# Fitting a minibinder to the helices of a maleylpyruvate isomerase domain protein

A histidine stands out on one of the target's helices, about a turn beyond a pair of alanines. Their small side chains leave a shallow nonpolar surface, with charged residues around it. The target is a mycothiol-dependent maleylpyruvate isomerase metal-binding domain-containing protein from the Terrabacteria group.

Target sequence: MKLDDLLREEDSGWTEFHRLLDPLSPTEAETPGYFPEGWSVKDLIGHLGSWLAEAGIALERIAAGTYRAGELDIDAKNDEFLEALRPLTLRETHAQAEAARAHTLRTLRSLPEVSEDAAWWIEKAGPAHYATHLPRLREWVEELRSGAFPAGDHV

Starting minibinder, 68 residues: MTAEEVLEELKESEEVPAYAVDFEGDTFSAIAVDGDDIKYLTFKNGKFLPPVKISREEALKLIEKALE

Co-folded model of the target and the binder:
Amino acid sequence: MKLDDLLREEDSGWTEFHRLLDPLSPTEAETPGYFPEGWSVKDLIGHLGSWLAEAGIALERIAAGTYRAGELDIDAKNDEFLEALRPLTLRETHAQAEAARAHTLRTLRSLPEVSEDAAWWIEKAGPAHYATHLPRLREWVEELRSGAFPAGDHV
Amino acid sequence: MTAEEVLEELKESEEVPAYAVDFEGDTFSAIAVDGDDIKYLTFKNGKFLPPVKISREEALKLIEKALE
Repeated sequence: MKLDDLLREEDSGWTEFHRLLDPLSPTEAETPGYFPEGWSVKDLIGHLGSWLAEAGIALERIAAGTYRAGELDIDAKNDEFLEALRPLTLRETHAQAEAARAHTLRTLRSLPEVSEDAAWWIEKAGPAHYATHLPRLREWVEELRSGAFPAGDHV
Repeated sequence: MTAEEVLEELKESEEVPAYAVDFEGDTFSAIAVDGDDIKYLTFKNGKFLPPVKISREEALKLIEKALE
């Protein structure tokens, strides 16, 4: 896949992701229930940011010629990410995700060519990852909006 | 573009962008502005570390080095 196609696909997914997130209040973004395990939108932001950071490290290794494809225990990594992210504020979590995305996209643009491994990492951490979460995020945002007033609505 | 101009752009953005200042091995770091605070963000050993509040002077030095 060519660089321009990857960048366009990533931008489209990230834009849609933020279109859903931007209207949420901090209280809504921190409300558990996105997944049954108790995730919030904040946890989702941190989860996406953490995988974007992993992709950036992989791209750096590809650029240096030191990349080795290996097995990842995805569930263990997800647990480690969430543990590290839980003490952080929503704003810190969001800033970290933006930093990881910016670094990873800069590294992608710096590659002399986009190898199959580089394309895989960008798709997996970016566009394909966003697309995996978007349907549930749309549902969850609707649930939050319908529940956003139950404390003040007795009718 | 000077370090001062980079930092001012970070402050002026209504989106809170980050500016990557370093990376090495399995670590990278960036500068972000969060309200009146300047934060140093680090991803190391597969996870984000707690953000560290830094001074304007520290941030400018890091950005200047990154611009070299």

The histidine is target H103, and binder F23 and F28 both rest against it. Binder F28, L41, F43 and F48 together cover target A53, A95, A99 and A100, while binder K39 forms a salt bridge with target E92.

All structures and binding changes here are computed predictions, not observations. Each mutant is built from, and compared with, the best design so far, called the baseline. Swaps are always in the binder, and target residues are marked as such.

## V33Y/F48L

For the V33Y/F48L mutant, predicted binding strength shrinks sharply. In the baseline, V33 on strand 2 only grazes target R91, while loop residue F48 lies against target G49, S50, A53 and Q96. The mutant cannot be placed reliably, so either the lost ring or the added bulk could be responsible.

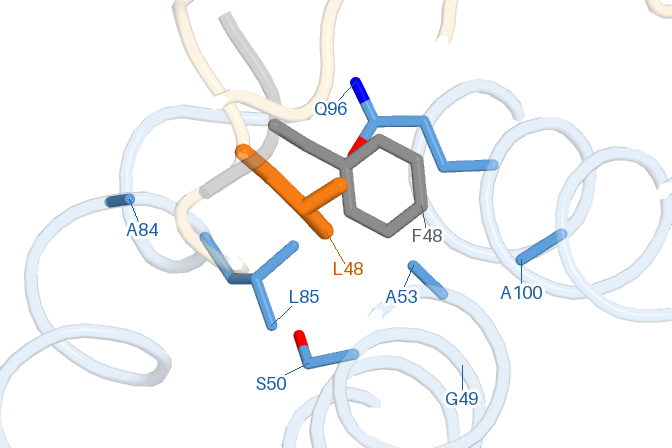
F48L, with the old side chain gray, the new one orange, and target residues including S50, A53 and Q96 blue. The close-ups each come from a single predicted structure, whose polar contacts are dashed; a bond that most other predictions lack is treated as absent in the text.

## D34E/L41M

The modelled interface after D34E/L41M is plausibly as stable as before. On strand 2, E34 keeps the contact with target R91 and hydrogen-bonds to target T89, but sits near the like charge of target E92. On strand 3, methionine covers target A95 and Q96 as leucine does. The baseline stays.

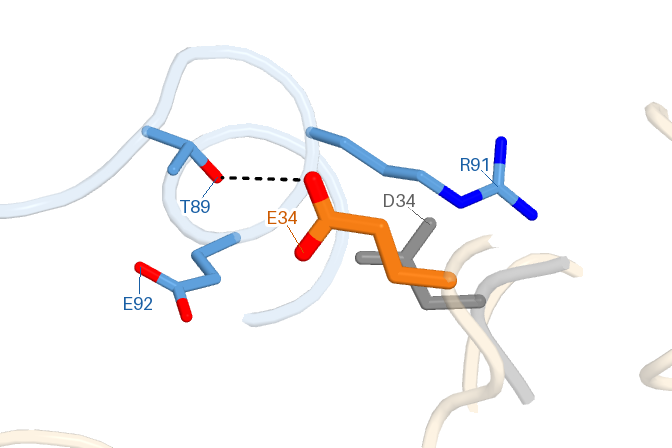
D34E beside target T89, R91 and E92.

## A18H/P51R

The computed verdict on A18H/P51R is greatly reduced binding. Both are loop positions: A18 brushes target A95 and A99, and P51 leans on target L88 and E92. Larger polar side chains may fit poorly here, but there is no dependable arrangement of the mutant to check.

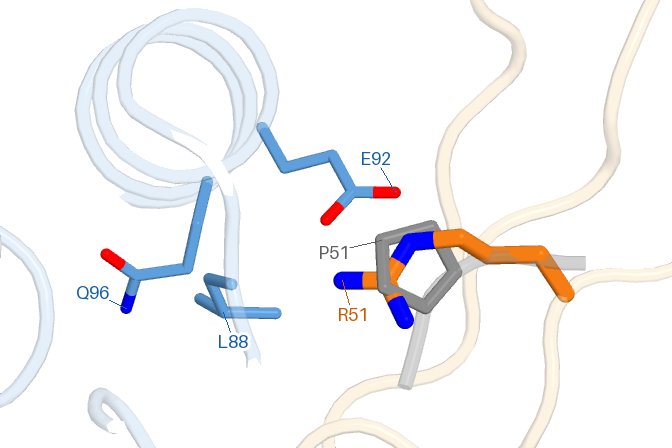
P51R near target L88, E92 and Q96.

## E15R/D26Q

E15R/D26Q, placed in the baseline, favorably shifts predicted binding. Loop residue E15 has no lasting partner, whereas R15 forms a salt bridge with target D22. In another loop, D26 touches target I57, while Q26 lies against target E60. Pairing one acid and removing a negative charge near another could both help. This mutant becomes the baseline.

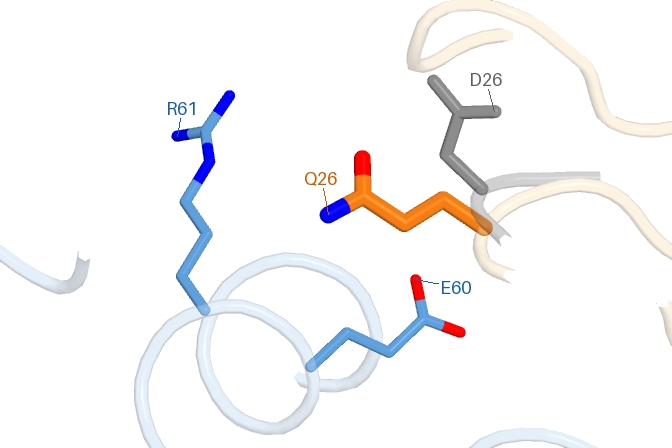
D26Q near target E60 and R61, with the old binder laid onto the new pose.

## R15P/F48Y

There is reason to expect that R15P/F48Y makes binding weaker. Proline cannot replace the salt bridge to target D22, and tyrosine adds a hydroxyl to a ring seated on target Q96 and A100. The mutant's placement is uncertain, so these explanations remain tentative.

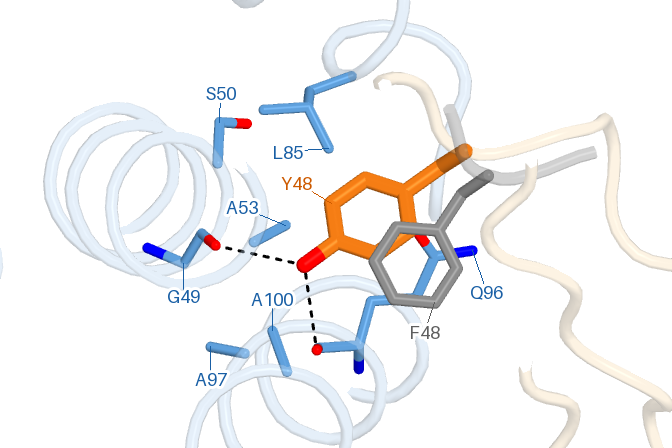
F48Y among target residues including A53, Q96 and A100.

## F28L/D34N

For F28L/D34N, computed binding strength falls steeply. F28, on strand 2, spans target A99, A100 and H103, while D34 hydrogen-bonds to target T89 and touches target R91. No trustworthy pose emerges, and the cost could lie in losing the flat ring, the charge or both.

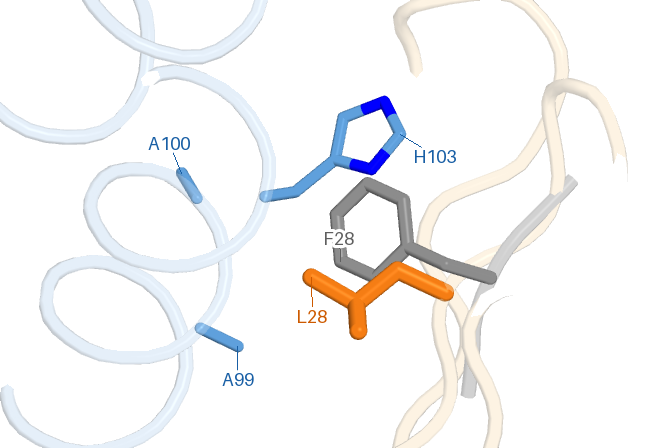
F28L facing target A99, A100 and H103.

## P17M/F28L

The interface after P17M/F28L is predicted to be much less stable. Loop residue P17 rests on target H94, A95 and E98 in the baseline, but the mutant's contacts cannot be assigned. Two heavy losses now share F28L, which suggests that the ring matters without isolating it.

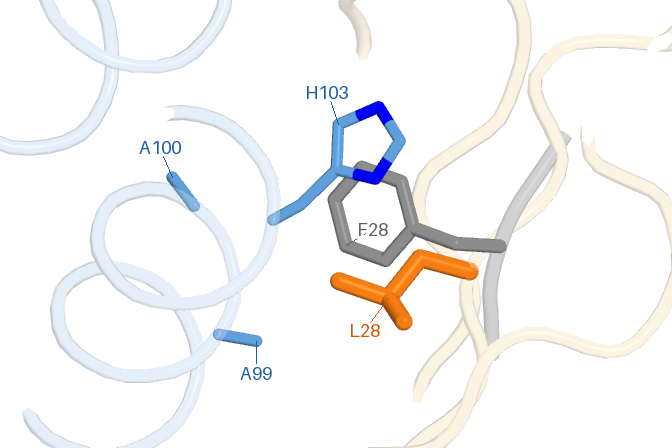
The F28L swap with target A99, A100 and H103.

## R15Y/F23Y

The predicted verdict on R15Y/F23Y is reduced binding. Y15 still touches target D22 but offers no positive charge. On strand 1, F23 contacts target R106, and Y23 reaches target H103 as well. The lost salt bridge may outweigh that addition.

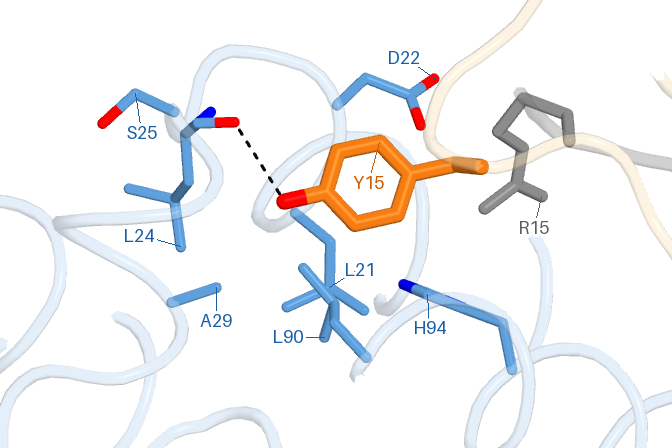
R15Y near target L21, D22 and H94.

## A20L

A20L shifts modelled binding strongly in the favorable direction. A20, on strand 1, makes no sustained contact, but leucine reaches target A102 and H103, probably filling an empty space. Nearby, V16 settles against target R91 and H94, while the backbones of L10 and S13 lose hydrogen bonds to target R91. The swap is carried forward.

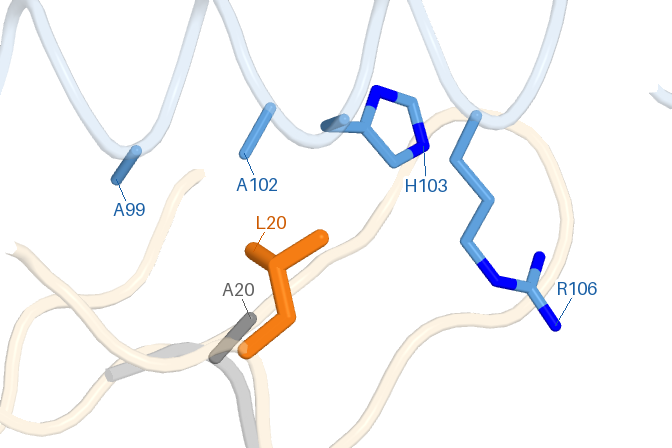
A20L beside target A99, A102, H103 and R106.

## A18R/G25N

We can expect A18R/G25N to make binding far weaker. A18 nestles against target A95, E98 and A99, and the loop backbone at G25 hydrogen-bonds to target H103. Neither replacement holds a contact, the binder shifts, and L20 leaves target A102. One or both positions may need a small residue.

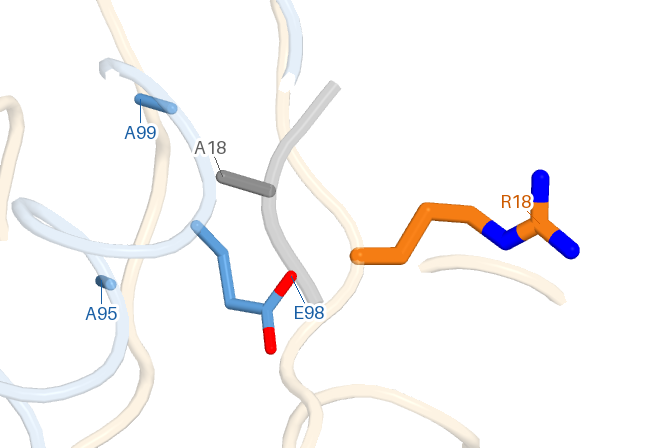
A18R with target A95, E98 and A99.

## L20F/F23V

For L20F/F23V, expected binding strength shrinks greatly. F20 keeps target H103 but trades target A102 for target R106, which V23 also touches as F23 does. V16 and A18 lose contacts too. The ring may fit worse than leucine, though the pair leaves the cause open.

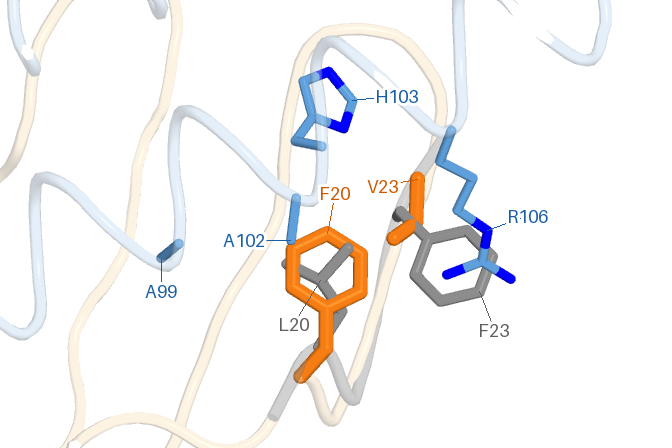
L20F/F23V around target A102, H103 and R106.

## F23V/F28H

The computed interface after F23V/F28H is plausibly less stable. Position 23 moves from target R106 to target H103. H28 keeps phenylalanine's partners, target A99, A100 and H103, but its more polar ring may suit the alanines less well.

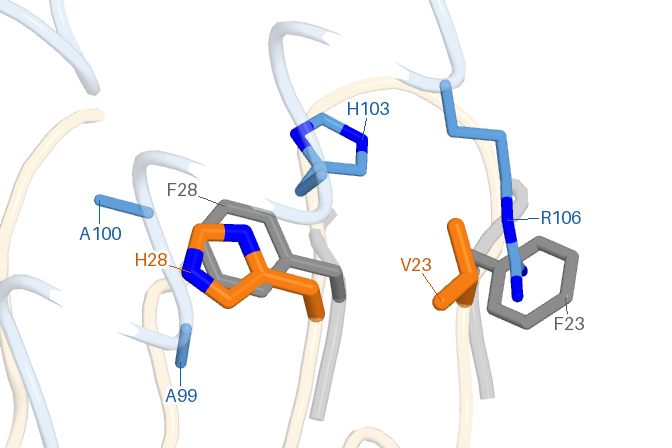
F28H and F23V with target A99, A100, H103 and R106.

## V16P/P17Q

The modelled verdict on V16P/P17Q is improved binding. P16 retains target R91 and H94 but loses valine's contact with target A95, and position 17 only skims the target before and after. These contacts do not explain the gain; moving the proline may favor a useful loop shape. Both swaps join the baseline.

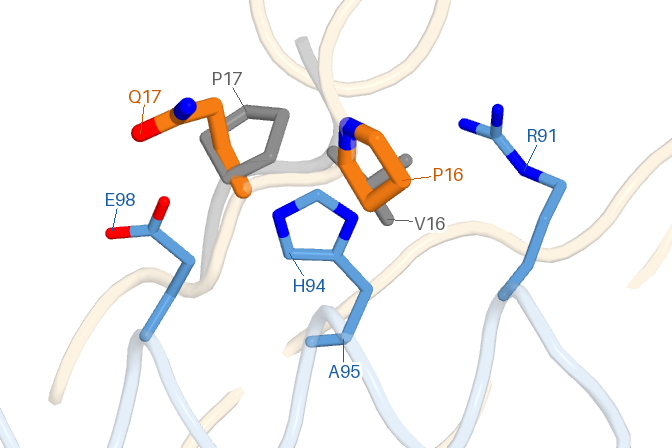
V16P/P17Q along target R91, H94, A95 and E98.

## L20A

L20A, placed in this baseline, shifts predicted binding very unfavorably. Alanine gives up target A102 and H103, and G25 loses its hydrogen bond, although F23 gains contact with target H103. The reversal supports the idea that leucine fills a gap.

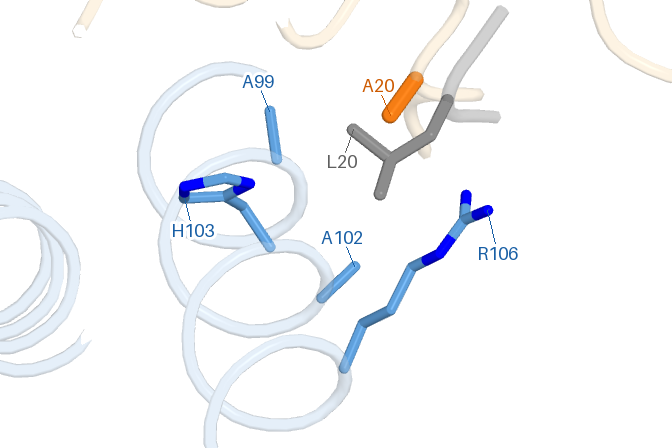
L20A opposite target A102 and H103.

## R15L/F43I

There is reason to expect much weaker binding from R15L/F43I. L15 loses the salt bridge to target D22 and scarcely reaches target H18. On strand 3, F43 covers target A53 and I57, whereas I43 contacts target A99 and A100 instead. Either loss could matter.

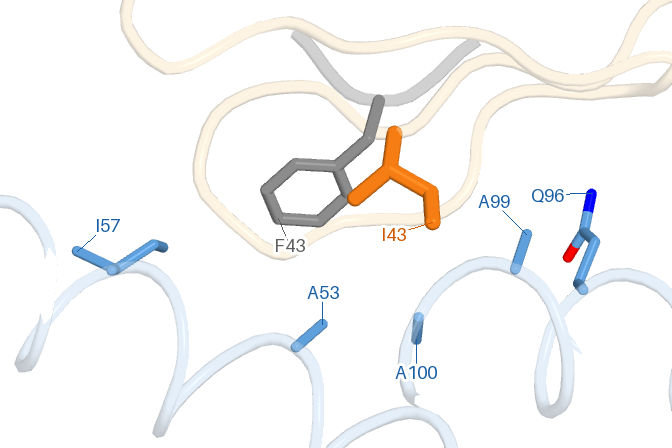
F43I among target A53, I57, A99 and A100.

## L20F

For L20F alone, computed binding strength drops sharply. The ring keeps target A102 and H103 and adds target A99, yet A18, Q26 and F28 each lose a contact. It probably takes up too much room for the rest of the interface to seat well.

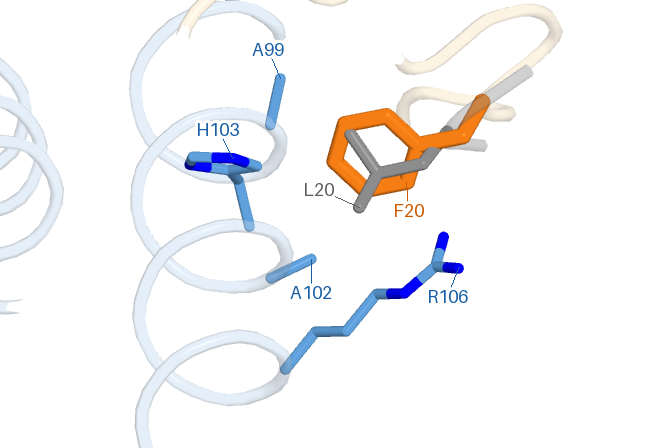
L20F against target A99, A102, H103 and R106.

## F23V/A32M

The predicted interface after F23V/A32M is plausibly more stable. On strand 2, A32 hardly reaches target A95, while the long, flexible methionine lies across target R91, E92 and A95. D34 also gains a salt bridge with target R91. V23 simply retains target R106, so M32 is the likelier contributor, though it is never tested alone. Both swaps are kept.

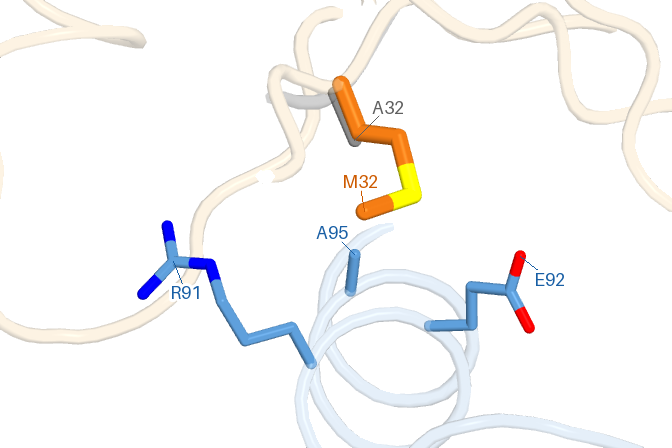
A32M beside target R91, E92 and A95.

## R15E/Q26D

The computed verdict on R15E/Q26D is reduced binding. E15 puts a like charge beside target D22 in place of the salt bridge. D26 keeps target I57 and exchanges target E60 for a salt bridge with target R61, while G25 loses its hydrogen bond. The new charge pair apparently does not cover these costs.

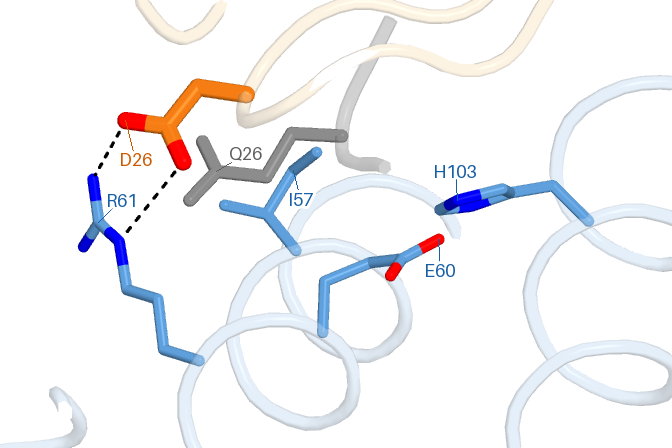
Q26D near target I57, E60, R61 and H103.

## The best design: E15R/V16P/P17Q/A20L/F23V/D26Q/A32M

This design is predicted to bind far better than the start, and its interface is modelled with confidence.

Final sequence: MTAEEVLEELKESERPQAYLVDVEGQTFSAIMVDGDDIKYLTFKNGKFLPPVKISREEALKLIEKALE

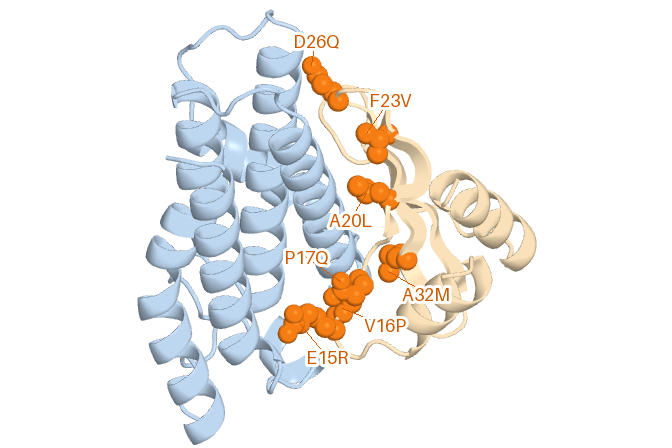
The whole final complex, with the target pale blue, the binder pale orange, and side chains that differ from the start as orange spheres.

## What this target wants

The predictions favor nonpolar side chains sized to the alanine-rich surface around target H103. The clearest case is binder position 20, where single swaps favor leucine: alanine appears too short and phenylalanine too bulky. Phenylalanines at 28, 43 and 48 cover the neighboring surface alongside L41, although the evidence for keeping those rings comes from paired swaps. Position 23 can do without its ring, at least alongside M32.

At the edges, the favored design has arginine at 15 facing target D22 and neutral glutamine at 26 beside target E60. P16, M32 and D34 gather around target R91, while K39 and P51 meet target E92.

The predictions argue against removing the positive charge at 15, enlarging A18 or G25, and making the central rings smaller or more polar, each again judged from paired swaps. They also show that an added contact can accompany a weaker design, so check what the rest of the binder gives up to make it.